# Editing a nanobody against a DUF2007 domain-containing protein

The target is a DUF2007 domain-containing protein from Cyanophyceae.

Target sequence: MTWTTIRTTKARWEAEFMGQLLESHSIPNRVLSIGLGIYCGQGSQAALQVRSQDQWTARLLLSPQEDD

Starting nanobody, numbered sequentially: EVQLVESGGGLVQPGGSLRLSCTTSTSISSFNTVGWYRQAPGKQRELVASIIRVGITNYADSMKGRFTISRDNARNTVFLEMNNLTTEDTAVYYCNAVRIYSSGGFGDYWGQGTQVTVSS

Folding the sequences together gives this model.
């Protein structure tokens, strides 16, 4: 299996936004929920995954900036 | 606040060329991506071209060979050079920039758009 987690987020919608950004740059990706979201009513943490061959480009694209 | 201002749109004949400019109010190198989208009447907004901070470019398949994205970091400007235009390229062209923060948030910024019309 060649999928690699490149980012974890506190909420699923954050990973989905980043996934849409990757998709617009032709990088296949998937978002997997992790943690206890079913029982706690809070947003679930999520993992954003890409194929191993795409991980460097995806990490560069998603490199975070300091807040202004 | 982040502002994006597009310019360079207009009316051209088929086969003509235009260069669009997008100037940002902050350092262009601070954005994870800067790029161009377009929206024709009755169609969904679509990616035209983008450039990420390290300089890697991406183009929609239909624009390859005709359009070129570039940037000038000193002037905080991204360009889209469009050649061999056809009536199917008629649309409003939007500049977009995305910044991803280490705090977990992101900014998704859009300009007001510039009209490109290709008509004989």
């Amino acid at each position: 299996m060649t999928w690699t987690t490149i980012r974890t987020t506190k909420a699923r919608w954050e990973a989905e936004f980043m996934g849409q950004l990757l998709e617009s740059h032709s990088i296949p990706n998937r978002v997997l929920s992790i943690g206890l979201g079913i029982y706690c009513g809070q947003g679930s943490q999520a993992a954003l995954q890409v194929r191993s061959q795409d991980q460097w480009t995806a990490r560069l694209l998603l490199s975070p900036q300091e807040d202004d | 606040e982040v502002q994006l201002v597009e310019s360079g749109g207009g009316l051209v004949q088929p086969g003509g060329s235009l260069r669009l400019s997008c100037t940002t109010s902050t350092s262009i190198s601070s954005f994870n991506t800067v790029g161009w989208y377009r929206q024709a009447p009755g169609k969904q907004r679509e990616l035209v071209a983008s450039i990420i901070r390290v300089g890697i470019t991406n183009y929609a398949d239909s624009m390859k060979g005709r359009f070129t994205i570039s940037r000038d970091n000193a002037r905080n400007t991204v360009f889209l050079e469009m050649n061999n235009l056809t009536t199917e390229d008629t649309a409003v062209y939007y500049c977009n920039a995305v910044r991803i923060y280490s705090s977990g948030g992101f900014g998704d910024y859009w300009g007001q758009g510039t009209q490109v019309t290709v008509s004989s």

All structures and outcomes here come from comparing computed predictions, not from measurement.

## 1. T33S and S102T

With T33S and S102T, the binder is predicted to be on par with the starting design, which remains the baseline. In CDR1, T33 rests against target H25 and L61, whereas serine hydrogen-bonds to H25. In CDR3, position 102 exchanges contact with target P64 for hydrogen bonds to the backbone of Q65. The new bonds may simply offset the lost packing.

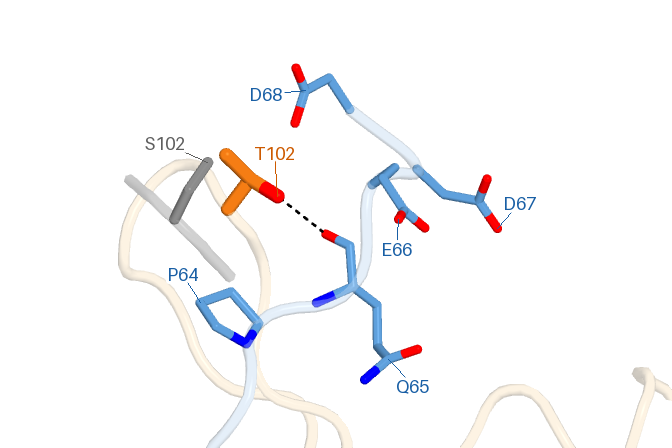
S102T beside target P64 through D68, with the old side chain gray, the new one orange and target residues blue. Each close-up shows one of several predicted models, with close polar atoms joined by dashes; some don't hold up in repeat predictions, and the text doesn't count them.

## 2. Y101E and S103N

Y101E and S103N take predicted binding down from the baseline. Binder Y101 lies against target D67, while S103 has no steady partner. The candidate cannot be placed reliably and is dropped. Repulsion between the glutamate and the target's acidic E66, D67 and D68 is plausible, though neither edit is isolated.

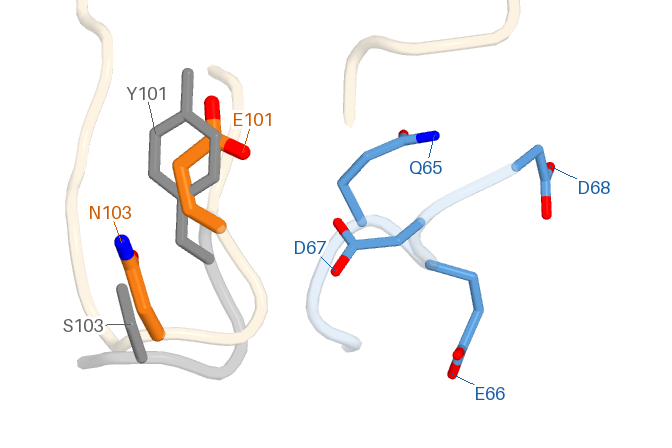
Y101E and S103N beside target Q65, E66, D67 and D68.

## 3. S30R and Y101W

The modelled interface after S30R and Y101W is about as stable as before. Binder S30 grazes target Q65, and arginine adds only a brush with D68. Tryptophan gives up the tyrosine's contact with target D67 for glancing ones with R7, P64 and Q65. Neither larger side chain finds a firm partner, and neither is kept.

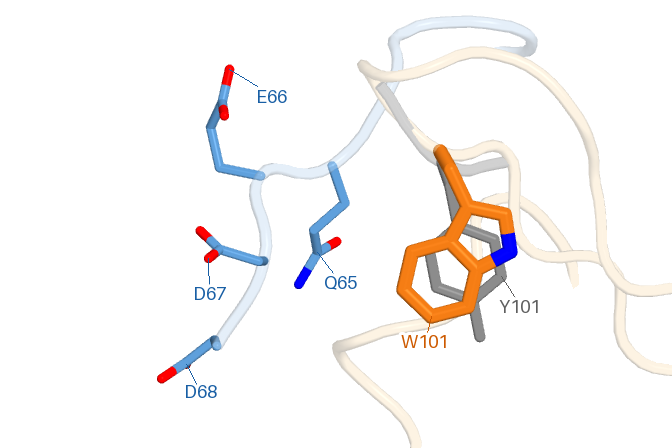
Y101W beside target Q65, E66, D67 and D68.

## 4. I52M and S102T

The I52M and S102T candidate is predicted to bind better, and becomes the baseline. In CDR2, I52 meets target L61, while the longer, flexible methionine also reaches H25 and L60. T102 only skims target P64 and Q65, and binder N58 gains a hydrogen bond to target S26. Wider coverage of the helical surface is a likely explanation, although this comparison cannot separate the edits.

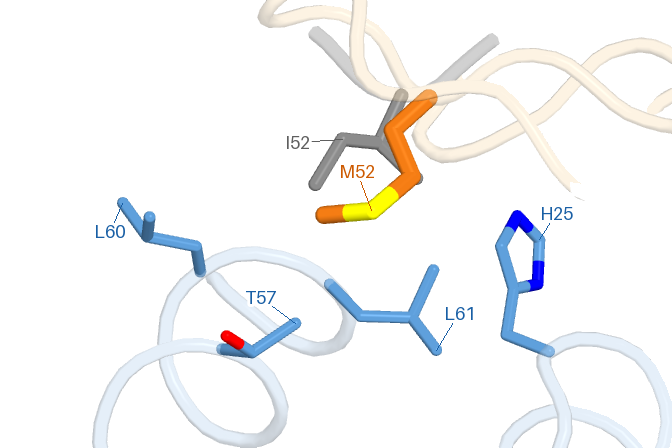
I52M among target H25, T57, L60 and L61.

## 5. S29T and F106Q

When S29T and F106Q are tried, computed binding holds steady, and the baseline stays. Binder position 29 has no lasting contact either way. F106 in CDR3 leans on target W13 and F17; glutamine lies against E14 and F17 and hydrogen-bonds to the E14 backbone. That polar bond may compensate for losing the ring.

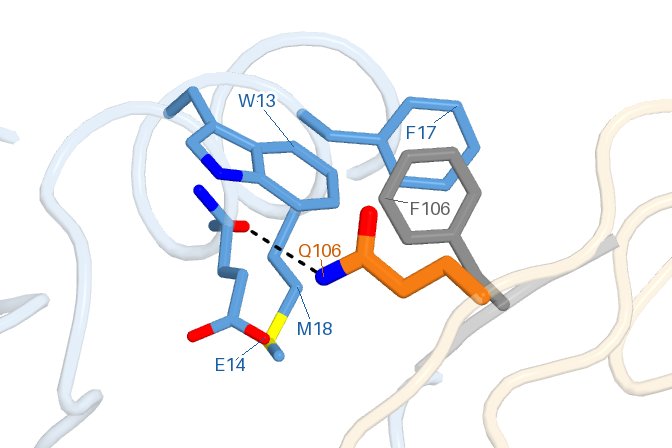
F106Q beside target W13, E14, F17 and M18.

## 6. N32E and G104N

With N32E and G104N, the binder is predicted to be far looser than the baseline. Binder N32 hydrogen-bonds to the backbone of target L61 and S63, while G104 merely brushes target E14. No dependable complex emerges, and both edits are discarded. Glutamate cannot donate hydrogen bonds as the asparagine amide does, which may explain the loss, though replacing glycine could also strain CDR3.

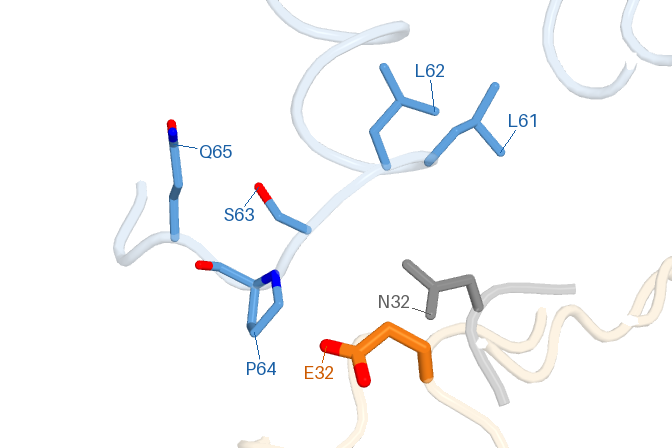
N32E beside target L61 through Q65.

## 7. R53T and G104A

R53T and G104A lower predicted binding and are not kept. Binder R53 lies along target Q65 and hydrogen-bonds to it, whereas the shorter threonine hardly reaches it. A104, like the glycine, just grazes target E14. Binder M52 also loses target H25, so the cost may extend beyond the missing bond.

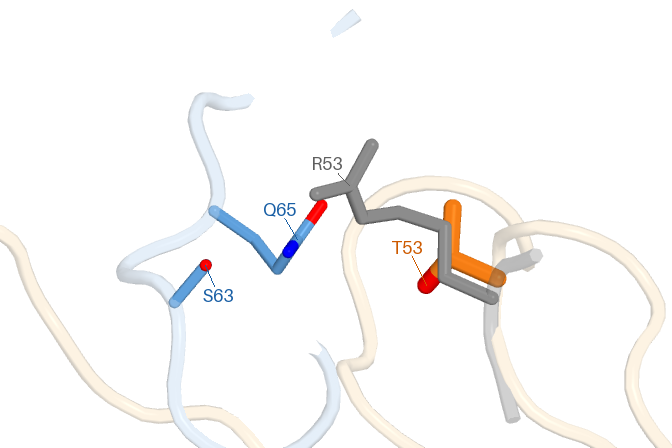
R53T near target S63 and Q65.

## 8. N32L and R99E

After N32L and R99E, the interface is expected to be far less stable, so the baseline stands. Leucine cannot reproduce N32's side-chain bonds to the target backbone. Binder R99 touches target Q65, bonds to the E66 backbone and forms a salt bridge with D67, a charge that glutamate would oppose. Either edit could be responsible, and the candidate has no trustworthy pose to inspect.

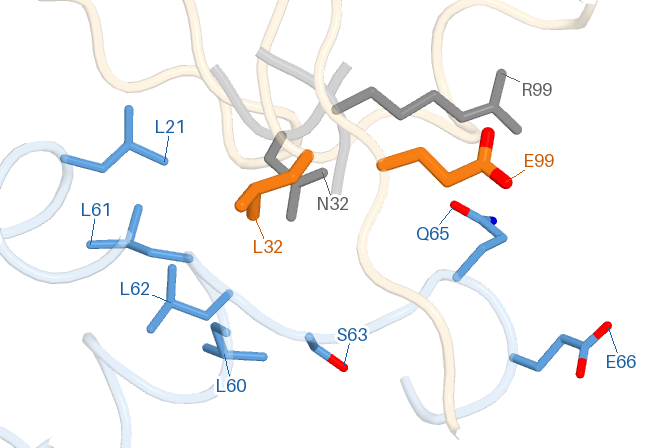
N32L and R99E with target L21, L60 through S63, Q65 and E66.

## 9. T33S

The T33S candidate is predicted to bind far better, and becomes the baseline. Threonine touches target L21, H25 and L61; serine settles against H25 and hydrogen-bonds to it. Binder S50 also gains a bond to the target's S24 backbone. Removing a methyl group may let the hydroxyl and its neighbors seat more closely.

Candidate 1 contains the same edit without a gain, and differs from this design only in having I52. The benefit therefore appears to depend on M52, which shares the target's H25 surface.

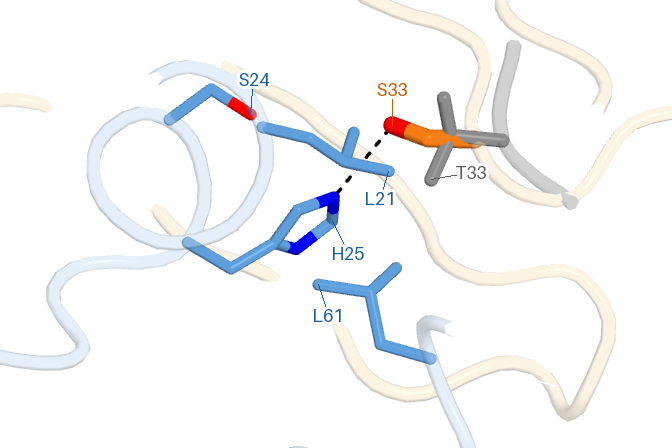
T33S among target L21, S24, H25 and L61.

## 10. M52I and R53S

When M52I and R53S are tried, modelled binding drops sharply, and both are rejected. Methionine spans target H25, T57, L60 and L61, but isoleucine retains only H25 and L61. Serine loses the arginine's hydrogen bond to target Q65. Both positions seem to need reach, consistent with candidates 4 and 7.

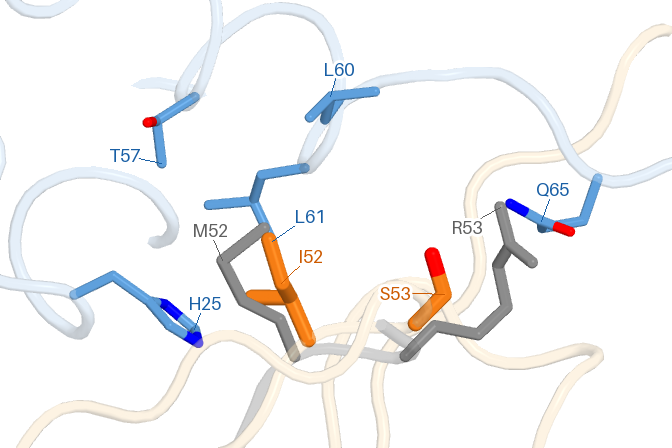
M52I and R53S with target H25, T57, L60, L61 and Q65.

## 11. S50N and Y101S

With S50N and Y101S, the binder is predicted to be tighter, and both edits join the baseline. N50 in CDR2 preserves the serine's bonds to target H25 and the S24 backbone, adding one to the S24 side chain. S101 only brushes the target loop where tyrosine meets D67. Meanwhile, binder R99 trades its contacts with target Q65 and E66 for a salt bridge with D67. The gain could come from either region.

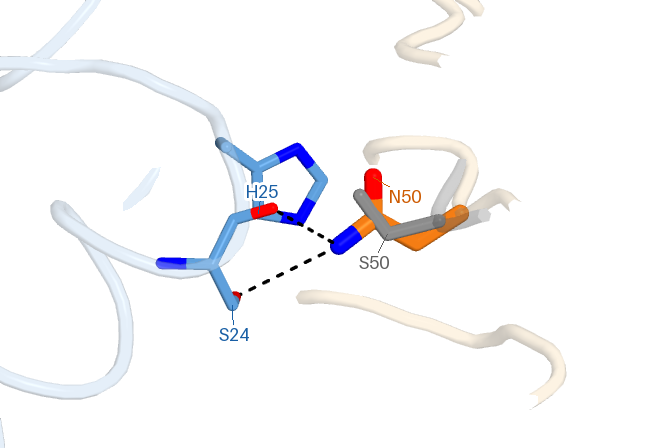
S50N beside target S24 and H25.

## 12. S27R and S33M

S27R and S33M send predicted binding far below the baseline. Binder S27 bonds through its backbone to target D68, and S33 bonds to target H25. The candidate has no reliable placement and is set aside. Methionine lacks the hydroxyl and probably crowds H25, though the arginine may contribute.

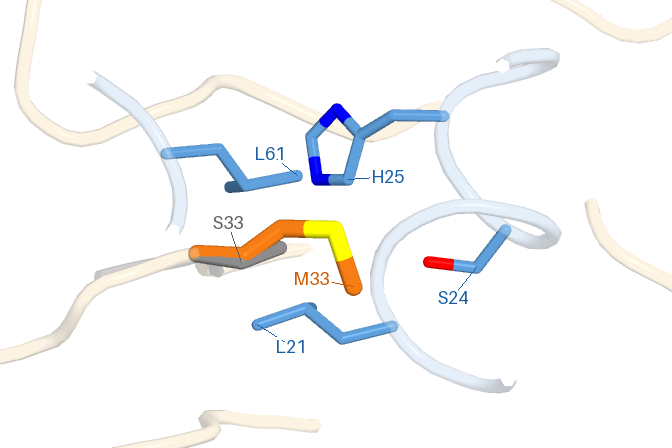
S33M laid onto the baseline pose, among target L21, S24, H25 and L61.

## 13. S27G and F106W

The modelled interface after S27G and F106W is less stable, so neither is kept. G27 loses the bond to target D68, while tryptophan covers the same target residues as phenylalanine: W13, E14, F17 and M18. Binder N50 loses its bond to the target's S24 side chain, and binder R99 its salt bridge. Despite some new contacts elsewhere, a more flexible CDR1 or a bulkier ring may disturb the fit.

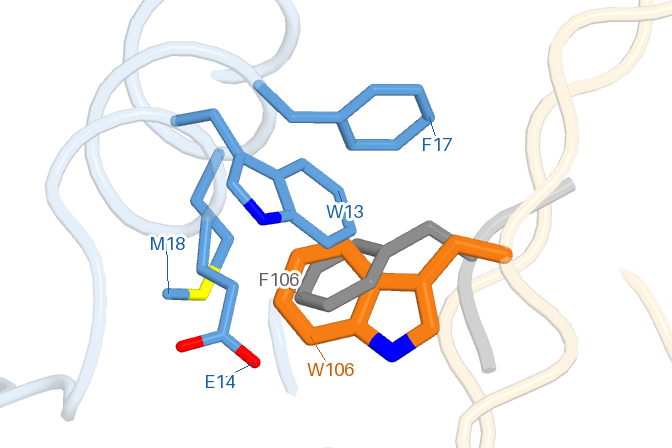
F106W beside target W13, E14, F17 and M18.

## 14. S33H

The S33H candidate is predicted to bind far worse, and is dropped. Serine fits against target H25 and bonds to it, whereas histidine yields no convincing complex. Since histidine can also form hydrogen bonds, this isolated edit suggests that size is the constraint.

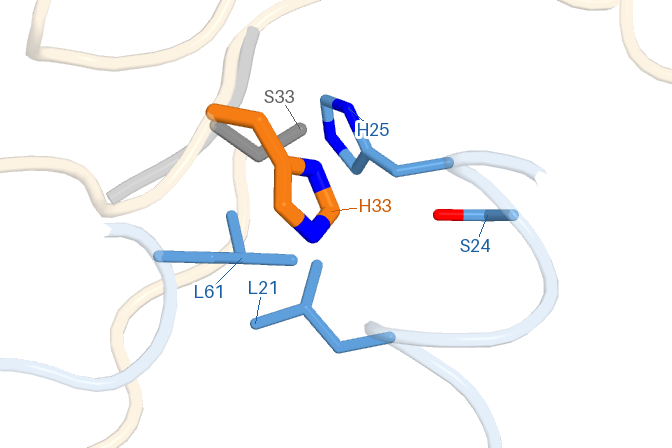
S33H laid onto the baseline pose, among target L21, S24, H25 and L61.

## 15. F106V

When F106V is tried, computed binding falls steeply, and the baseline stays. Phenylalanine covers target W13, E14, F17 and M18; with valine, the binder's placement is uncertain. Because glutamine is tolerated in candidate 5, the likely problem is valine's short, branched shape, for which hydrophobicity does not compensate.

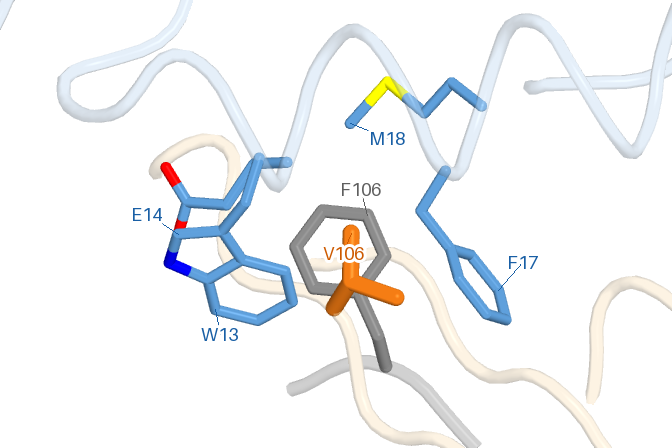
F106V beside target W13, E14, F17 and M18.

## 16. V98I and F106Y

With V98I and F106Y, the binder is predicted to be far looser, and neither edit is kept. Binder V98 sits against target F17 and L21, adjoining the patch under F106. An added carbon or hydroxyl could crowd this surface, but without a credible pose the contacts cannot settle the cause.

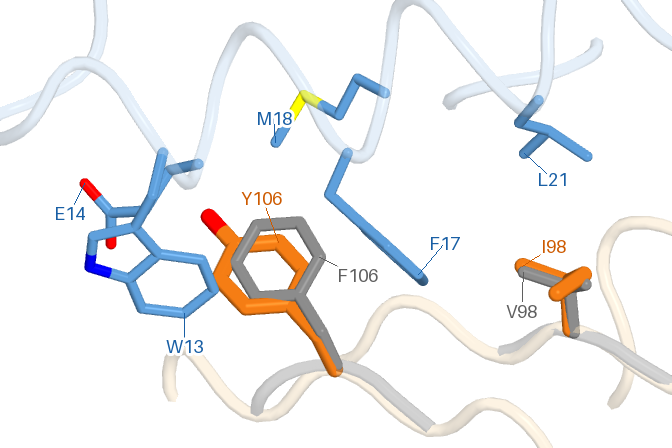
V98I and F106Y with target W13, E14, F17, M18 and L21.

## What the predictions favor

The best design is candidate 11, carrying T33S, S50N, I52M, Y101S and S102T. It is predicted to bind far better than the start, with a confidently modelled interface.

Final sequence: EVQLVESGGGLVQPGGSLRLSCTTSTSISSFNSVGWYRQAPGKQRELVANIMRVGITNYADSMKGRFTISRDNARNTVFLEMNNLTTEDTAVYYCNAVRISTSGGFGDYWGQGTQVTVSS

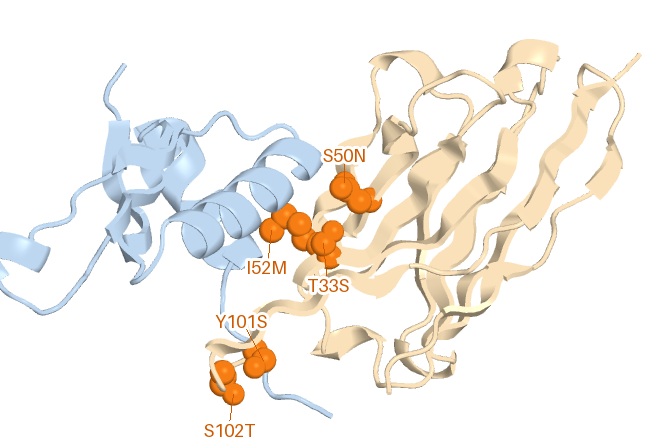
The final complex, with the target pale blue, the binder pale orange and side chains that differ from the start as orange spheres.

Around target S24 and H25, the predictions favor compact hydrogen-bonding side chains: binder S33, N50 and N58. S33 works together with a long, flexible M52, which extends to target T57, L60 and L61. The target surface from W13 to L21 suits valine at binder position 98 and phenylalanine at 106, although glutamine at 106 is tolerated in an earlier baseline.

Toward the target's C terminus, the favored design holds the backbone through binder N32, I100 and T102, and uses binder R53 and R99 to reach target Q65 and D67. Binder position 101 needs no aromatic ring.

The predictions argue most directly against bulk at binder position 33 and a short, branched residue at 106. Paired edits also caution against replacing N32, shortening 52 or 53, enlarging 98 or 106, and placing acidic residues near the target's acidic tail.